Tuning a nanobody against a YcaO domain-containing protein

The starting design is a 119-residue nanobody that sits against two helical stretches, and their neighboring loops, of a YcaO domain-containing protein from Streptomycetaceae. Every structure and outcome here is a computed prediction, and none is a lab measurement.

The target, possibly one domain of the full protein: MATATLVGPNSDHVLDRTLLGALLWAVAEKDSGLQHVTVAARPGRTDVVLFYTGTSPCAADAAGADLCRRALWAASQLDGWRLRPGPR

The starting nanobody: EVQLVESGGGLVQAGGSLRLSCAASGFTSGHYLEYWYRQAPGKQRVVVASISGWGRIEYSNSVKGRFTISRDNAKNTVYLQMNSLKPEDTAVYYCARLSITGRTSSEHWGQGTQVTVSS

Predicted starting complex, target first:
Amino acid sequence: MATATLVGPNSDHVLDRTLLGALLWAVAEKDSGLQHVTVAARPGRTDVVLFYTGTSPCAADAAGADLCRRALWAASQLDGWRLRPGPR
Amino acid sequence: EVQLVESGGGLVQAGGSLRLSCAASGFTSGHYLEYWYRQAPGKQRVVVASISGWGRIEYSNSVKGRFTISRDNAKNTVYLQMNSLKPEDTAVYYCARLSITGRTSSEHWGQGTQVTVSS
């Protein structure tokens, strides 16, 4: 399991969870081991839970962060949203 | 050089159906995401349906069970079948294609097609 938090450009904006979910699946490589994506969108904050198989917990956390960065770069609708550094 | 042209919008009574088409020209290979989003006047755009290059489909909760996205690769065309339409579905509908290859992405979208659902 990997988790990530995205922080918005302001505290009133709610990110389109359907777009983010679609982007995360689209940027995932076919053999990445990604099994499930959960997106919880709130004003100014979006939490993402990623379920991986076939990889270590540390590799899953790194893969999840990379996946979120690639999704954020993929669509202009996500401009201003950024990945919060994890506790790792 | 990808160009996207939407068609199939119009005026329809509540409970009716429409089929939107998004024809793409300027073929590109690679990994991509195709999706439909809509925008009503004064409102935020929202994604209603998506289909990836390898066939994964996602829907928003507001349209799940009523809308169906599909792709005809031979025609390079994506469709949105909209059934059980409601006045809340009134919006300009846009198709978009996002090319996701390597570290750089490019995004294209059409000019939109108006869908109006009367009560």
């Amino acid at each position: 399991m990997a988790t990530a938090t995205l922080v918005g450009p302001n505290s009133d904006h709610v990110l389109d969870r359907t777009l983010l979910g679609a982007l995360l699946w689209a940027v995932a490589e076919k053999d990445s081991g990604l099994q499930h994506v959960t997106v919880a969108a709130r004003p100014g904050r979006t939490d993402v839970v990623l379920f991986y198989t076939g990889t270590s917990p540390c590799a899953a956390d790194a893969a999840g962060a990379d996946l979120c960065r690639r999704a954020l770069w993929a669509a202009s609708q996500l401009d201003g949203w950024r990945l919060r550094p994890g506790p790792r | 050089e990808v160009q996207l042209v939407e068609s199939g919008g119009g005026l329809v009574q509540a409970g009716g159906s429409l089929r939107l088409s998004c024809a793409a020209s300027g073929f590109t290979s690679g990994h991509y995401l195709e999706y439909w989003y809509r925008q009503a006047p004064g409102k935020q755009r929202v994604v209603v349906a998506s289909i990836s290059g390898w066939g994964r489909i996602e829907y928003s909760n507001s349209v799940k069970g009523r809308f169906t996205i599909s792709r005809d690769n031979a025609k390079n065309t994506v469709y949105l079948q909209m059934n059980s339409l409601k006045p809340e579905d009134t919006a300009v509908y846009y198709c978009a294609r996002l090319s996701i290859t390597g570290r750089t992405s490019s995004e294209h979208w059409g000019q939109g097609t108006q869908v109006t659902v009367s009560s």

Numbering is sequential along each chain, with no antibody scheme applied. On the target's first helix, the binder's CDR1 loop sets L33 against A22, L23 and A26, and Y35 against L19. CDR2 rests R56 on target W25 and E58 on A22, while framework residue V47 makes a backbone hydrogen bond to target D16. CDR3 spans both helices, with I100 on target V27, L98 and S105 on A74, and E107 hydrogen-bonded to Q77 just beyond. Each design is built from the best one so far, the incumbent, and compared with it.

The first swap is L98I, in CDR3, and predicted affinity stands above that of the start. Leucine touches target A74, whereas isoleucine reaches both A74 and A75. Binder E107 also shifts, giving up its hydrogen bond to target Q77 for one to the backbone of S76 and settling against A75. Isoleucine branches closer to the backbone, which may suit this patch of small side chains. L98I is carried forward.

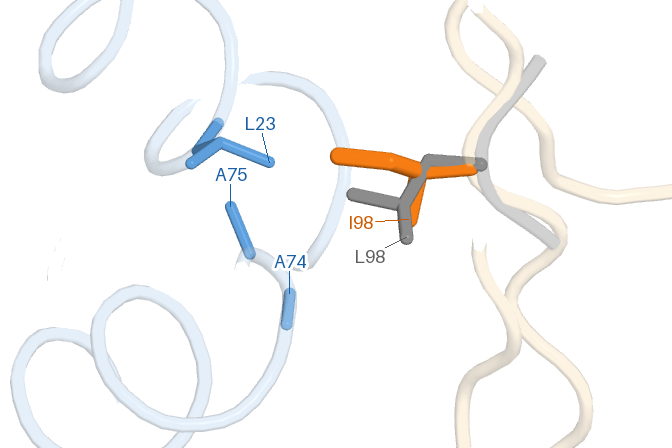
L98I beside target L23, A74 and A75, with the old side chain in gray, the new one in orange and target residues in blue. Only one of the repeated predictions is pictured each time, with dashes for its possible hydrogen bonds; the text counts only contacts that most of the models share.

With S50A+S105G, modelled binding is preserved. In CDR2, position 50 only grazes target A22 as either serine or alanine. In CDR3, glycine gives up the contact with target A74, while binder S52 picks one up with A26. These changes may be minor or may cancel, and the incumbent stays.

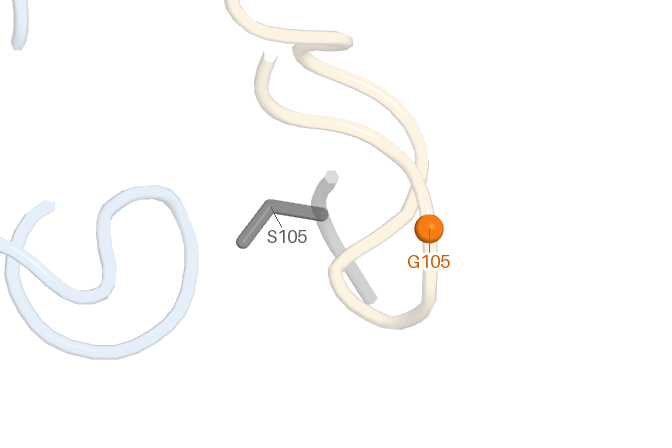
S105G, with the old binder laid onto the new pose and no target residue near enough to draw.

Following R56I+R103K, the complex shows greatly impaired predicted binding. Isoleucine still lies on target W25, and binder W54 gains a contact with K30. In CDR3, however, R103 forms a salt bridge with target D66, despite the nearby positive charge of target R70, and lysine holds no steady contact. Losing that bridge is a plausible cost, but either swap could be responsible.

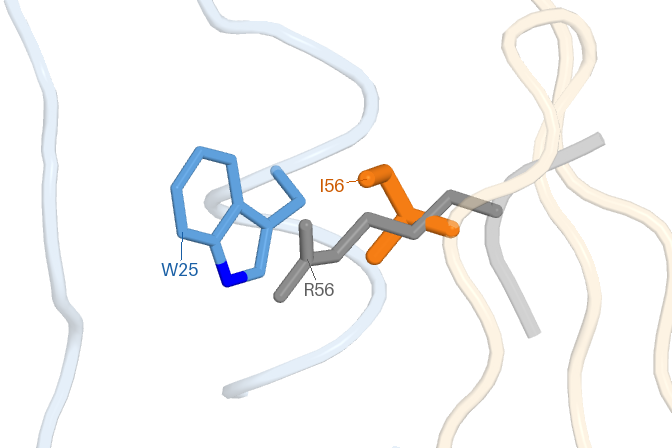
R56I beside target W25.

G53S+T101I appears to boost computed binding. Neither position, in CDR2 and CDR3 respectively, keeps a steady contact with the target before or after. Binder W54 comes to rest on target K30, but it does so in the previous design too, so the contacts do not explain the gain. Both swaps join the incumbent.

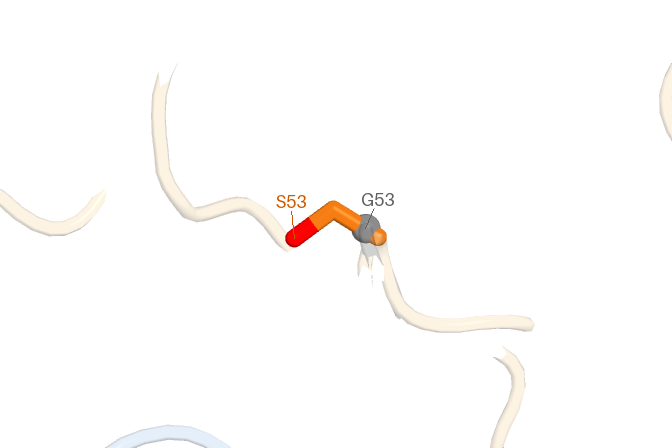
G53S, with no target residue near enough to draw.

R56K probably impairs binding, going by the prediction. Lysine keeps the positive charge and still lies against target W25, so charge alone seems insufficient. Arginine ends in a flat guanidinium group that can stack on a tryptophan ring, and that may be what lysine lacks.

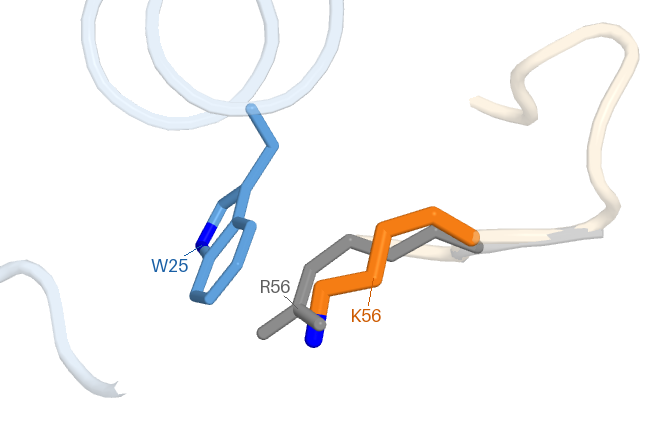
R56K beside target W25.

Predicted affinity after I98Y stands far below that of the incumbent. Isoleucine fits against target A74 and A75, but with tyrosine the nanobody cannot be placed on the target with confidence. There are no reliable new contacts to read, though a large ring may simply be too much for this space.

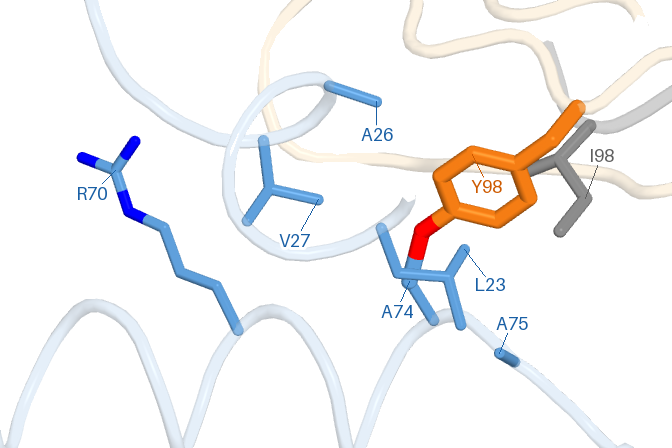
I98Y among target L23, A26, V27, R70, A74 and A75.

With R56M, modelled binding is diminished. Methionine maintains the contact with target W25, but neighboring binder E58 loses its hold on A22. Isoleucine, lysine and methionine all reach the tryptophan, which suggests that arginine contributes something beyond mere contact, perhaps its combination of flat shape and charge.

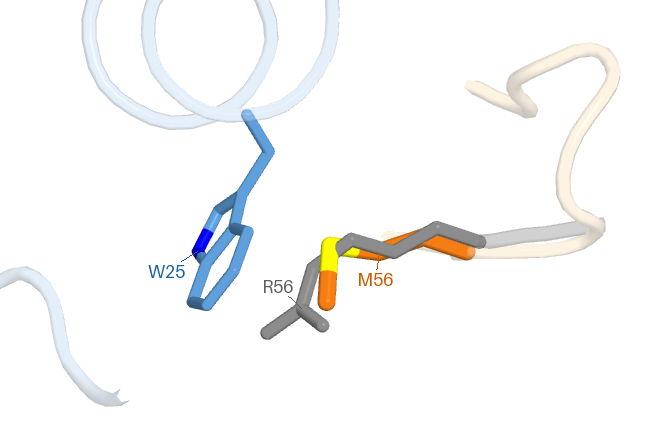
R56M beside target W25.

Following L33I+S50F, the complex shows sharply impaired computed binding. Isoleucine keeps target A22 and L23 but no longer reaches A26, while phenylalanine presses on A22, which serine only brushes. The surroundings rearrange: binder H31 leaves A26, E58 leaves A22, W54 moves from K30 to W25 and A26, and framework Q44 gains a hydrogen bond to the backbone of target V14. Crowding over the helix is a reasonable guess, though neither swap is tested alone.

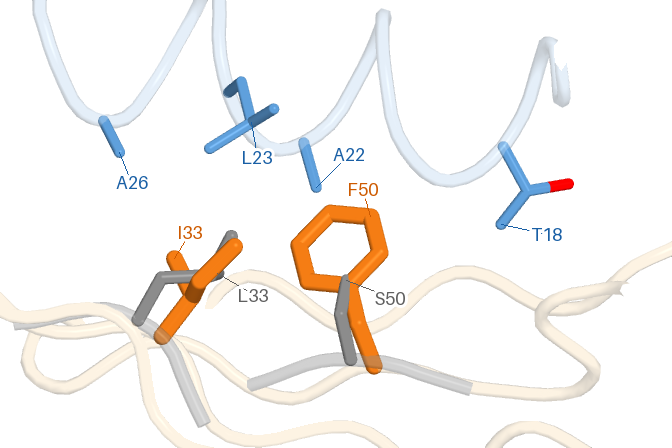
L33I+S50F beside target T18, A22, L23 and A26.

W54R, in CDR2, appears to boost predicted binding. Like tryptophan, arginine lies against target K30, and it adds a hydrogen bond to the backbone of A28. Backbone carbonyls are often exposed where a helix ends, so a long hydrogen-bond donor may suit this spot even beside a lysine. W54R joins the incumbent.

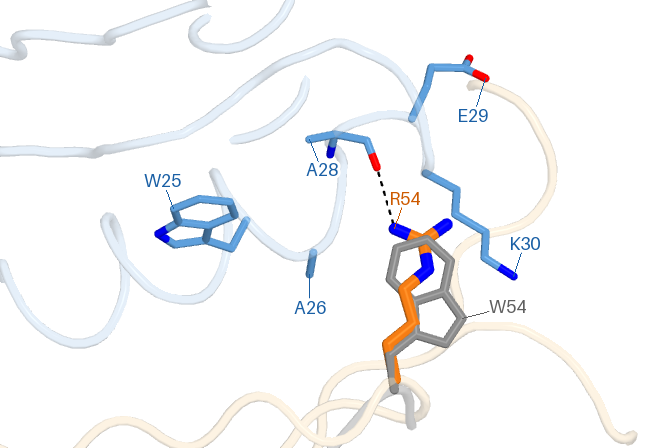
W54R near target W25, A26, A28, E29 and K30.

Y35P+E107M is expected to impair binding severely. In the incumbent, Y35 covers target L19, while E107 touches A75 and S76 and hydrogen-bonds to both the side chain and backbone of S76. The new design has no dependable placement on the target. Proline could distort the binder's strand, and methionine cannot replace glutamate's hydrogen bonds, so both swaps are suspects.

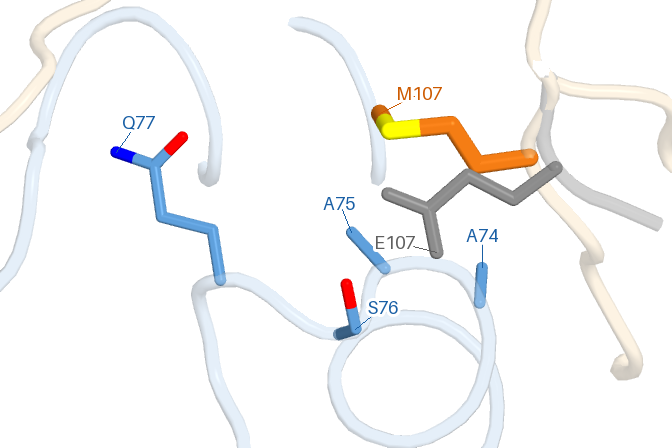
E107M laid onto the earlier design's pose, beside target A74, A75, S76 and Q77.

Computed affinity after H31I+I100V stands far below that of the incumbent. In CDR1, H31 rests on target A26 and hydrogen-bonds to its backbone, whereas isoleucine hardly reaches it. Binder I100 sits on A26 and V27, but the shorter valine only skims V27, W73 and A74. The binder also loses the R103 salt bridge to D66 and the contact of framework R45 with Q77. New contacts from binder Y35 to Q77 and I98 to L23 apparently do not compensate.

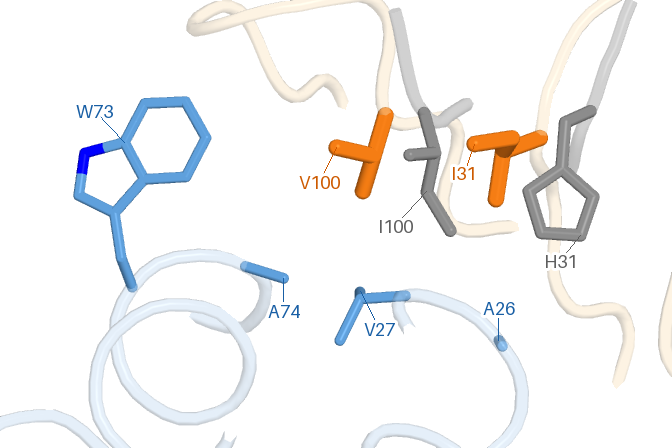
H31I+I100V beside target A26, V27, W73 and A74.

With R54N, predicted binding is diminished. The hydrogen bond to target A28 and the contact with K30 both disappear. Asparagine can donate hydrogen bonds too, but it is probably too short to deliver one here.

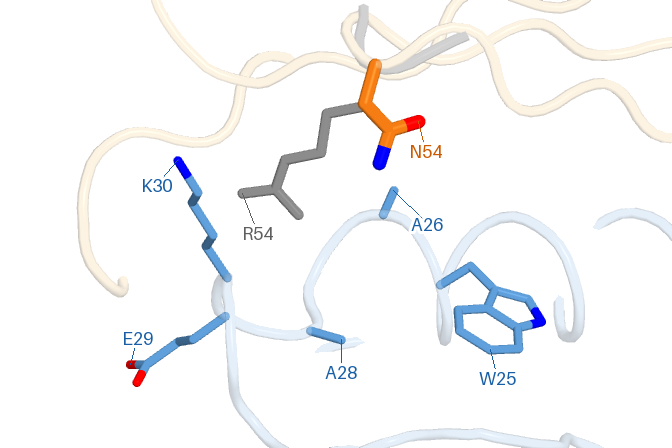
R54N near target W25, A26, A28, E29 and K30.

Following R54Y+S105T, the complex shows essentially unchanged modelled binding. Tyrosine also lets go of target A28 and K30, threonine keeps serine's contact with A74, and binder Q44 gains a hydrogen bond to target H13. That bond or the threonine might offset the loss, or tyrosine may be tolerated for reasons the contacts do not show. The incumbent keeps R54 and S105.

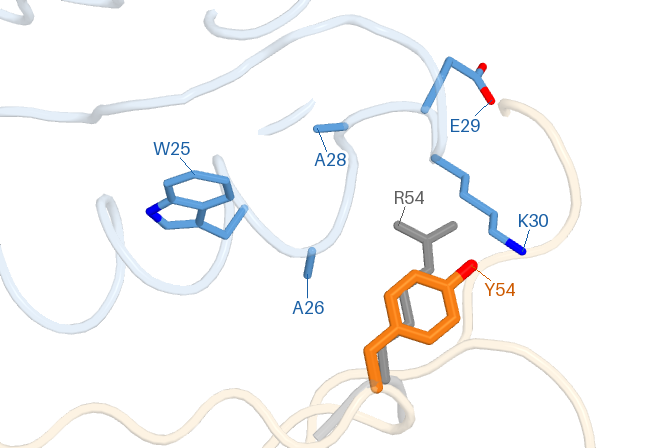
R54Y near target W25, A26, A28, E29 and K30.

L33F is predicted to impair binding greatly. Phenylalanine retains target A22, L23 and A26 and adds L19. Binder Y35 gains a hydrogen bond to Q77 and I98 reaches L23, while E58 comes off A22. The added contacts do not explain such a drop, but the rigid ring may disturb the binder's seating on the helix.

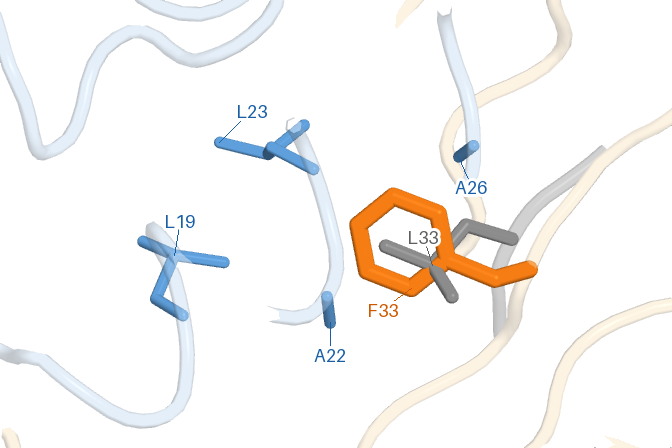
L33F beside target L19, A22, L23 and A26.

Predicted affinity after H31L stands below that of the incumbent. Like isoleucine before it, leucine only grazes target A26, and its side chain cannot make histidine's hydrogen bond to the backbone. This single swap suggests that histidine's polar ring matters in its own right.

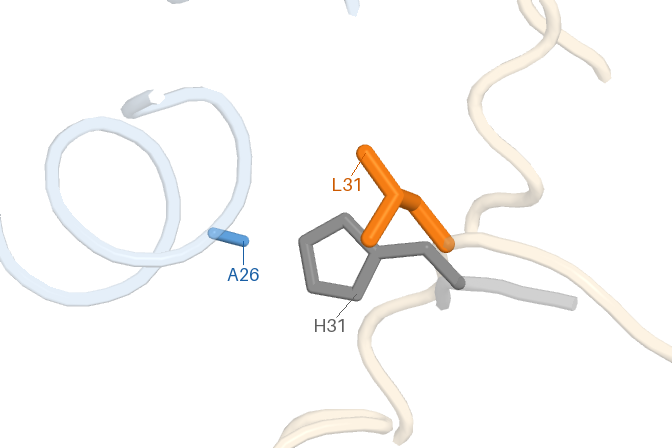
H31L beside target A26.

With L33Y+S50D, computed binding is greatly diminished. Leucine's fit against target A22, L23 and A26 gives way to a complex with no trustworthy arrangement. Tyrosine brings bulk and a hydroxyl to a nonpolar patch, and aspartate puts a charge where serine brushes A22, so either could be at fault.

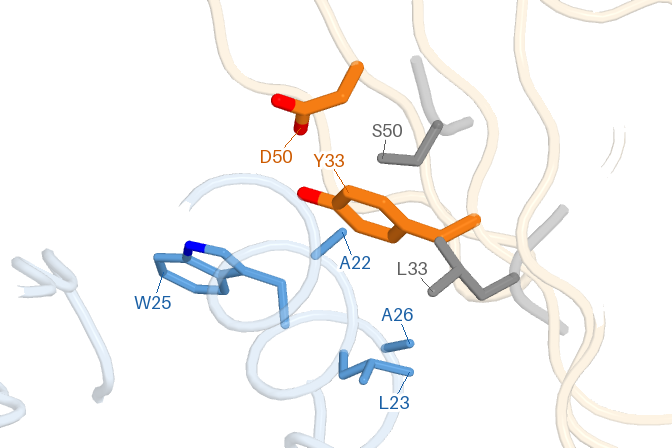
L33Y+S50D beside target A22, L23, W25 and A26.

The best design overall carries L98I+G53S+T101I+W54R. Its interface is modelled with confidence, and its predicted binding is far better than that of the start.

Its sequence: EVQLVESGGGLVQAGGSLRLSCAASGFTSGHYLEYWYRQAPGKQRVVVASISSRGRIEYSNSVKGRFTISRDNAKNTVYLQMNSLKPEDTAVYYCARISIIGRTSSEHWGQGTQVTVSS

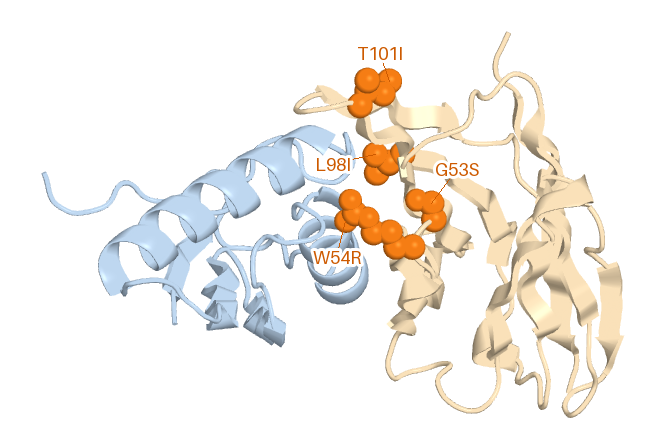
The whole final complex, with the target in pale blue, the binder in pale orange and side chains that differ from the start as orange spheres.

Against this target, the predictions favor medium-sized aliphatic side chains at the center of the interface: binder L33 over target A22, L23 and A26, I98 on A74 and A75, and probably I100 on A26 and V27. Around that core they favor polar groups that reach the target's backbone, H31 to A26 and R54 to A28, although tyrosine at 54 holds level when paired with S105T. Arginine is the preferred residue at binder position 56, against target W25.

Binder Y35 on L19, R103 at D66 and E107 at S76 also look worth keeping, as do S53 and I101, though the evidence for each comes from paired swaps. The predictions argue against aromatic rings at binder positions 33 and 98, aliphatic replacements for H31, and treating lysine as a stand-in for R56. On this alanine-rich surface, they appear to reward a well-matched shape more than extra bulk.